A minibinder against the methyltransferase UbiE

The starting design was a 66-residue minibinder that laid one strand and two helices against UbiE, a ubiquinone/menaquinone biosynthesis methyltransferase from the Terrabacteria group. All structures and outcomes here came from computation, and binding was never measured.

Target sequence: MVAKFGEELLEHGCHSYTGIEGSELMYEKAKKQLENKNGTVHFLNLKDYTYPPSTFDLVTSRLALHYIEHLDIIFQNVFQTLKTNGTFTFSVQHPVITSSFESLQTSGKRTSWLVDDYFETGKRVEPWIDQEVIKYHRTTEEYFTLLQQAGFTITSLKEATPNRNCFQDEEEYERRLRIPLFLLFSCRK

Starting binder: FRILILSGFAIDFSAFDDDPEALIEEENDAMAEFIKENFHGTDPEAIDDFLQYINEENRRQFEERR

The binder's strand ran between two target strands, hydrogen bonding to the backbone of Ser16, Thr18 and Ile20 on one side and Leu58 and Thr60 on the other. The following loop and first helix covered target Leu63, Phe182 and Leu184, while the second helix touched the target's N-terminal region. Each new design was compared with the best so far, called the template.

The first design had glycine in place of Ala46, phenylalanine in place of Tyr53 and leucine in place of Gln61. The original residues touched target His12, Val2 and Met26, respectively. The modelled interaction was about as strong as before, and the template stayed. Leu61 still met target Met26, while Gly46 and Phe53 had no stable partners, suggesting that the lost contacts had contributed little.

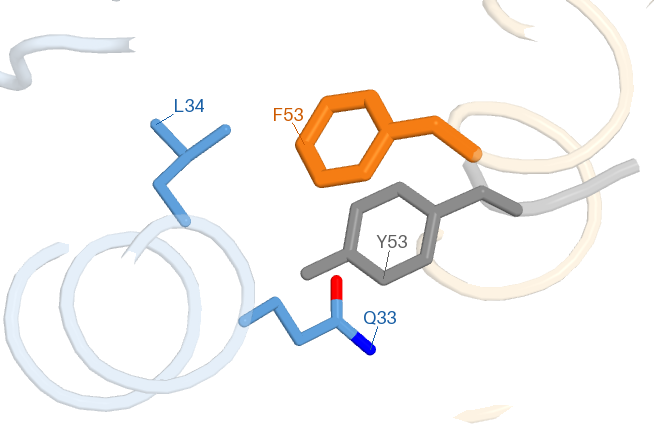
Phenylalanine in place of Tyr53 near target Gln33 and Leu34, with the old binder overlaid on the new pose (old side chain gray, new orange, target residues blue). Dashes in these pictures mark polar contacts in a single prediction; only those that persist from model to model count as bonds in the text.

Next came arginine in place of Asp49, whose negative charge lay near target Glu8. Predicted binding was essentially unchanged, and the mutation was dropped. Arg49 rested against target His12, and removing the repulsion apparently brought little benefit.

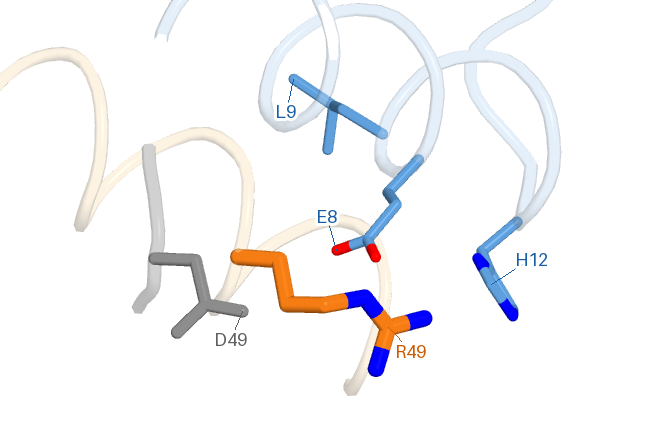
Arginine in place of Asp49, with target Glu8, Leu9 and His12.

Another design combined glutamate in place of Ile5, alanine in place of Phe50 and glutamine in place of Ile54. Ile5 had paired through its backbone with target Thr18 and Ile20, Phe50 had touched target Phe5, and Ile54 target Arg62. The combination was predicted to improve binding and became the template. Glu5 kept the pairing and added a hydrogen bond to target Tyr17. Ala50 nestled against target Phe5, Glu8 and Leu9, and Gln54 hydrogen bonded to the backbone of target Val2, Lys4 and Phe5. The second helix seemed better seated on the target's N-terminal helix, though no single mutation could be credited.

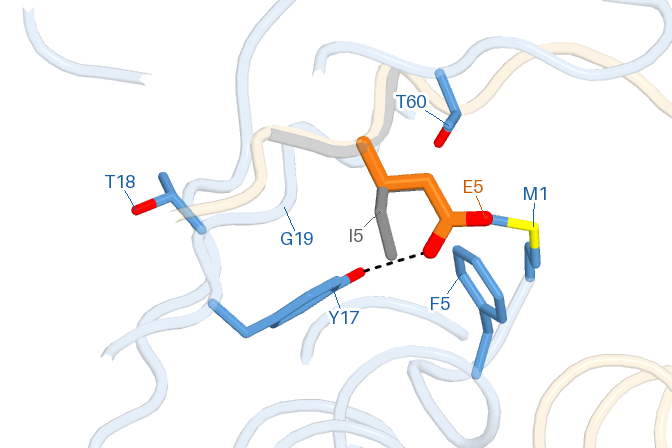
Glutamate in place of Ile5, with target residues including Tyr17, Thr18 and Thr60.

That template received glutamate in place of Ala50, phenylalanine in place of Leu51 and glutamate in place of Gln54, all at positions touching target Phe5. The modelled interaction got weaker, and the design was set aside. None of the new residues held a steady contact. Added bulk, negative charge near target Glu8 or the loss of glutamine's hydrogen-bond donor could each have unseated the helix.

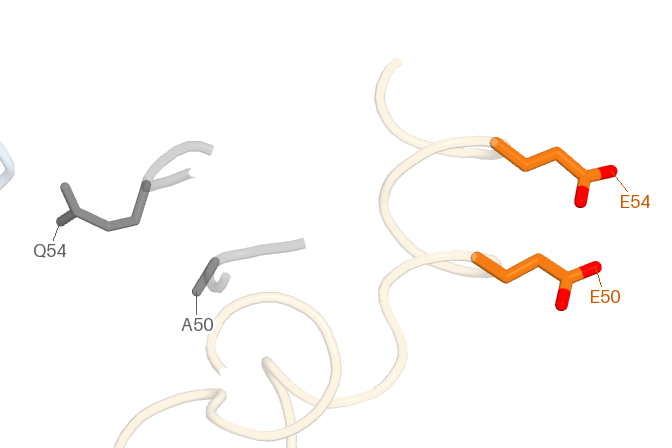
Glutamate in place of both Gln54 and Ala50, with the old binder overlaid on the new pose and no target residue near enough to draw.

Glutamate in place of Ala50 was also tried with glutamate in place of Asp19 and tyrosine in place of Glu27. Ala50 sat on the N-terminal helix, Asp19 made a backbone hydrogen bond with target Glu172, and Glu27 formed a salt bridge with target Arg62. These mutations were predicted to impair binding and were discarded. Glu19 lost contact, and Glu50 shifted toward target Lys4 and Phe5. Tyr27 kept the contacts with target Leu63, Ser91 and Phe182 but could not form the salt bridge, one of several plausible causes.

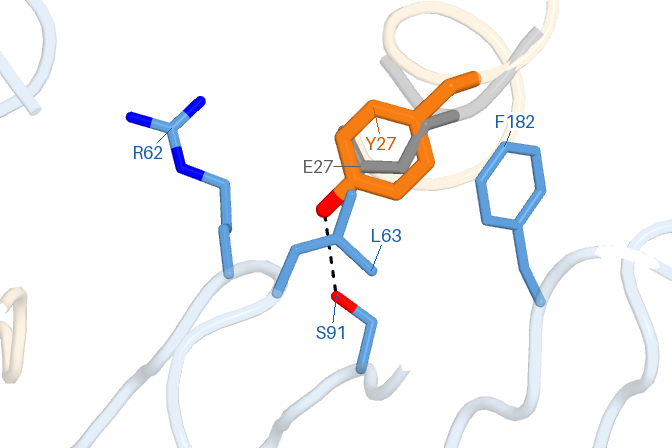
Tyrosine in place of Glu27, with target Arg62, Leu63, Ser91 and Phe182.

Arginine in place of Asp49, which still lay near target Glu8, was then tested on the current template. The modelled interaction held roughly level, so aspartate remained. Arg49 now formed a salt bridge with target Glu8 and a hydrogen bond to His12, but binder Leu51 and Gln54 lost contacts, perhaps offsetting the gain.

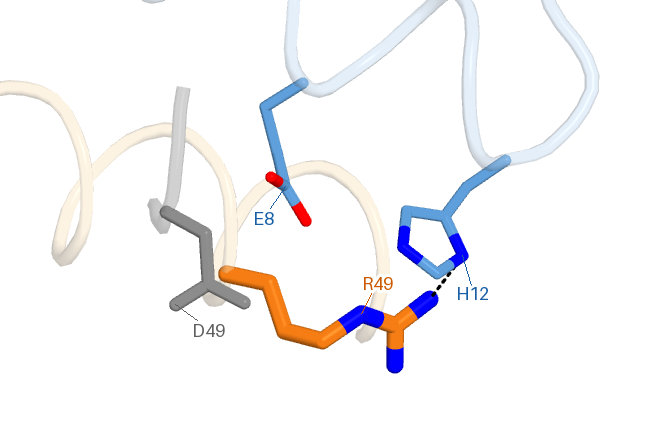
Arginine in place of Asp49, with target Glu8 and His12.

Glycine in place of Glu5 removed the side chain that hydrogen bonded to target Tyr17. This was predicted to impair binding, and glutamate was retained. The backbone pairing with target Thr18 and Ile20 survived, but the Tyr17 contact vanished. That loss, or glycine's flexibility within a strand, probably accounted for the result.

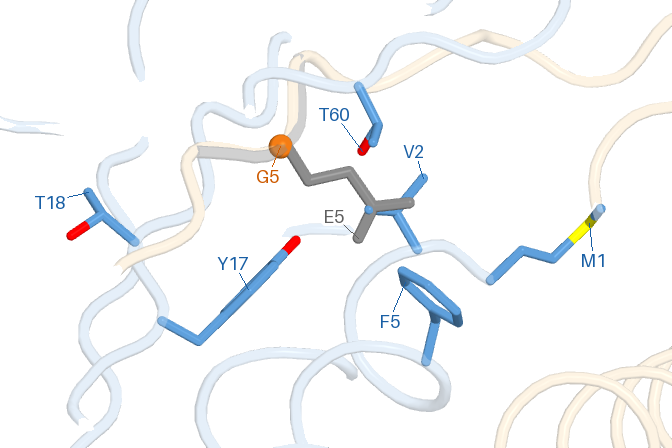
Glycine in place of Glu5, with target residues including Tyr17, Thr18 and Thr60.

With arginine in place of Ala50, the methyl group facing target Phe5, Glu8 and Leu9 became a long, charged side chain. The modelled interaction weakened, and the template stood. Arg50 found no lasting partner. Since designs with glutamate here had also fared worse, limited room seemed a likelier explanation than the sign of the charge.

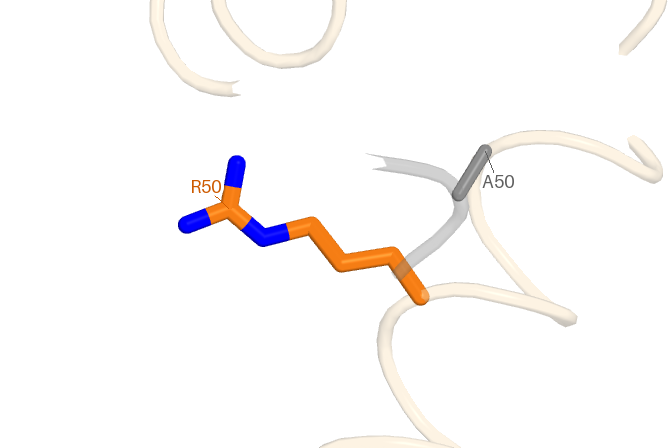
Arginine in place of Ala50, with the old binder overlaid on the new pose and no target residue within drawing range.

In the loop, methionine in place of Ile11 altered a residue that only grazed target Leu63. Predicted binding hardly moved, and isoleucine stayed. Met11 lay more fully against that leucine, apparently to little advantage.

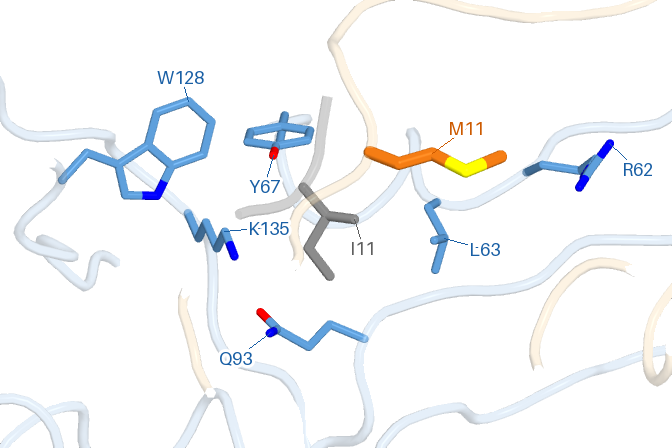
Methionine in place of Ile11, with target residues including Leu63, Tyr67 and Trp128.

A further design had methionine in place of Leu4, threonine in place of Asp17 and glutamine in place of Phe39. Leu4 sat among target Thr18, Ile20, Tyr49, Tyr51, Phe56 and Val59. Asp17 hydrogen bonded to the backbone of target Gly108, and Phe39 covered target Asp57, Leu58 and Thr87. The modelled interaction became far weaker, and none was kept. Met4 retained most of leucine's contacts, Thr17 bonded to target Glu172 instead, and Gln39 lost its hold. Losing the aromatic cover beside the paired strands was a plausible cause, although the mutations were not tested separately.

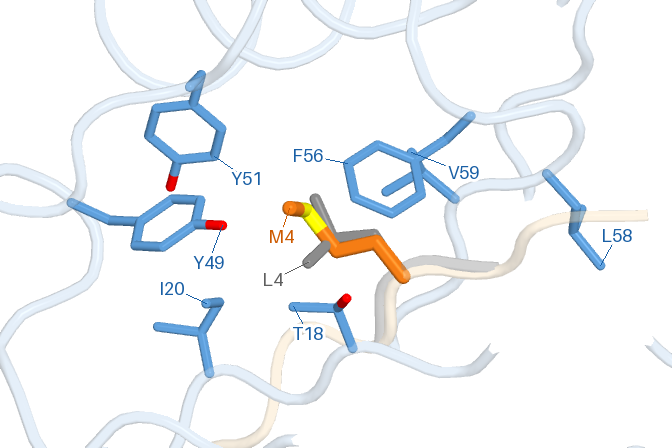
Methionine in place of Leu4, with target residues including Ile20, Tyr49, Tyr51, Phe56 and Val59.

Alanine in place of Tyr53 removed a ring that lay against target Lys4 and Glu8 and hydrogen bonded to Glu7. The mutation was predicted to improve binding and entered the template. Ala53 still touched target Lys4 and Glu8 but gave up the hydrogen bond. A small, helix-favoring residue may have let the two helices fit together more easily.

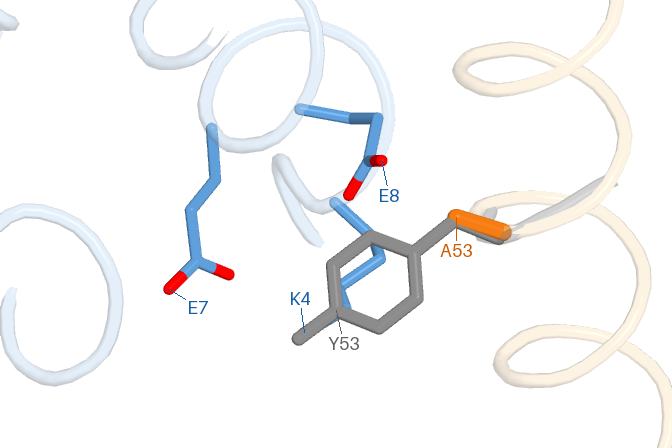
Alanine in place of Tyr53, with target Lys4, Glu7 and Glu8.

Asparagine in place of Leu51 put a polar group where leucine had rested on target Phe5. The modelled interaction grew stronger, and this design became the template. Asn51 only brushed that ring, so local contacts did not explain the gain. Elsewhere, binder Asp17 gained a salt bridge with target Arg175, and binder Asp19 no longer lay close to the like charge of target Glu172.

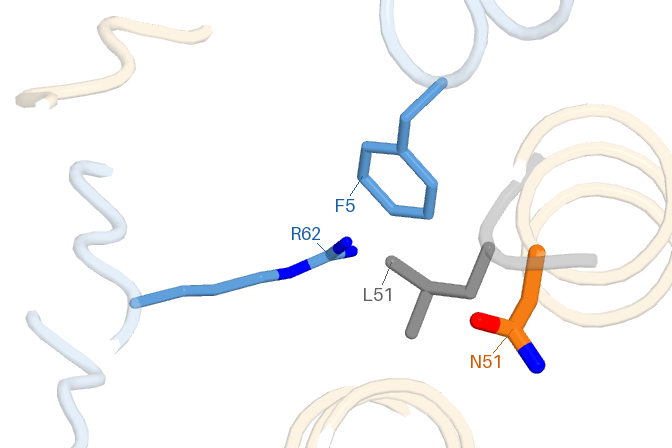
Asparagine in place of Leu51, with target Phe5 and Arg62.

Isoleucine in place of Phe34 changed a first-helix residue lying across target Thr89, Ser156, Lys158, Leu184, Phe185 and Ser186. Predicted binding was about the same, leaving the template as it was. Ile34 reached the same residues, suggesting that this patch did not need an aromatic ring.

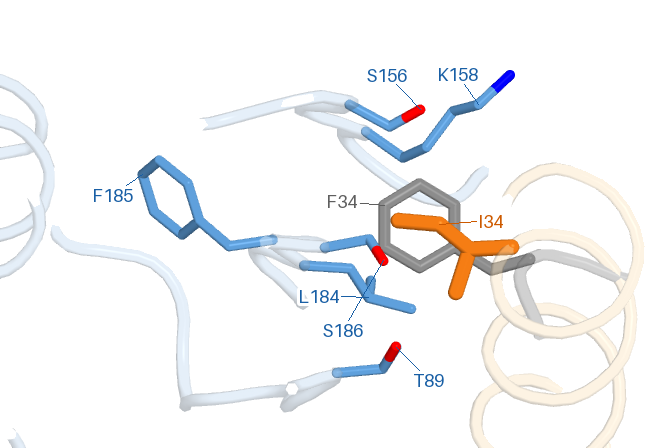
Isoleucine in place of Phe34, with target Thr89, Ser156, Lys158, Leu184, Phe185 and Ser186.

Tyrosine in place of Phe13 added a hydroxyl to the ring touching target Leu63 and Phe182. The modelled interaction showed no clear change, and phenylalanine remained. Tyr13 kept both contacts, and its hydroxyl appeared to find no partner.

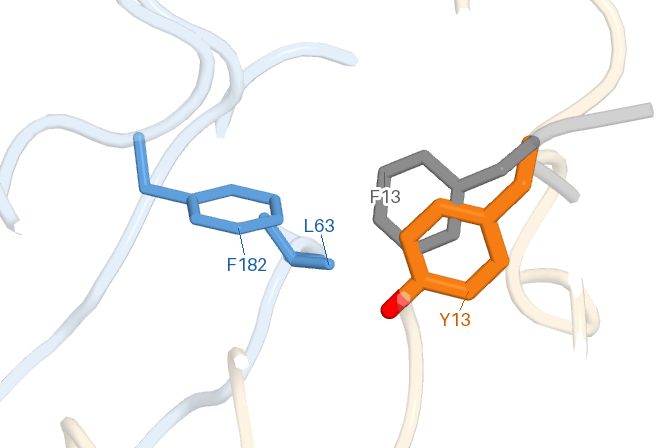
Tyrosine in place of Phe13, with target Leu63 and Phe182.

Proline in place of Ile11 restricted the loop backbone where it met target Leu63. This too left predicted binding much the same and was not adopted. Pro11 kept the contact, so the position seemed tolerant of differently shaped nonpolar residues.

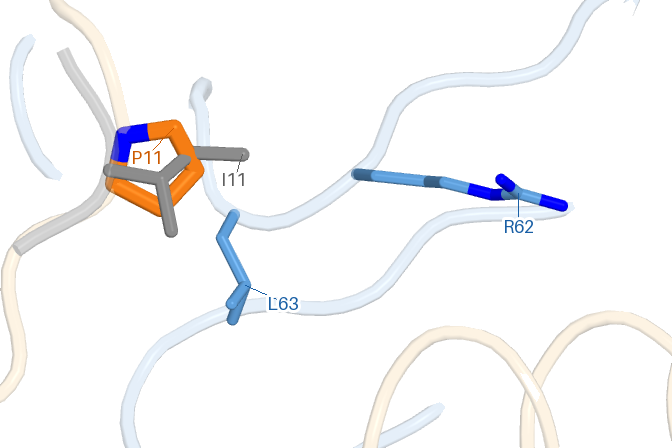
Proline in place of Ile11, with target Arg62 and Leu63.

The best design overall carried Glu5, Ala50, Asn51, Ala53 and Gln54. It had a confidently modelled interface and was predicted to bind far better than the starting design.

Final binder: FRILELSGFAIDFSAFDDDPEALIEEENDAMAEFIKENFHGTDPEAIDDANQAQNEENRRQFEERR

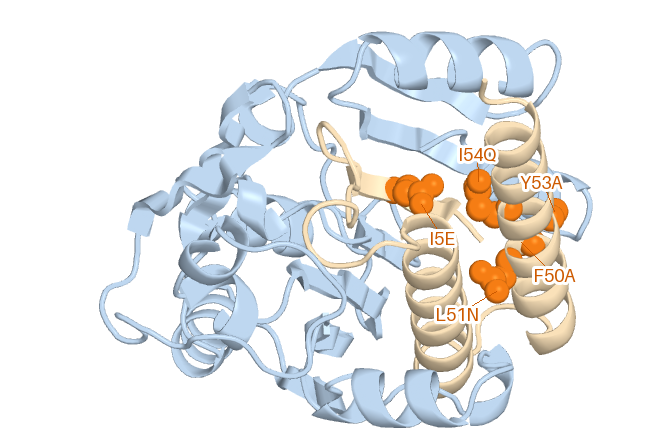
The final complex, with the target pale blue, the binder pale orange and the side chains that differ from the start as orange spheres.

Taken together, the predictions favored a binder strand paired on both edges, with Leu4 in the hydrophobic pocket around target Phe56 and Glu5 reaching target Tyr17. They favored nonpolar cover from binder positions 13, 31, 34 and 39, with either phenylalanine or tyrosine serving at 13 and phenylalanine or isoleucine at 34. Against the target's N-terminal helix, they favored alanine at binder positions 50 and 53, asparagine at 51 and, with less direct evidence, glutamine at 54 for backbone hydrogen bonding. They disfavored glycine at position 5 and long, charged side chains at 50. Replacing binder Leu4, Asp17, Glu27 or Phe39 also looked risky, though each was changed only alongside other mutations.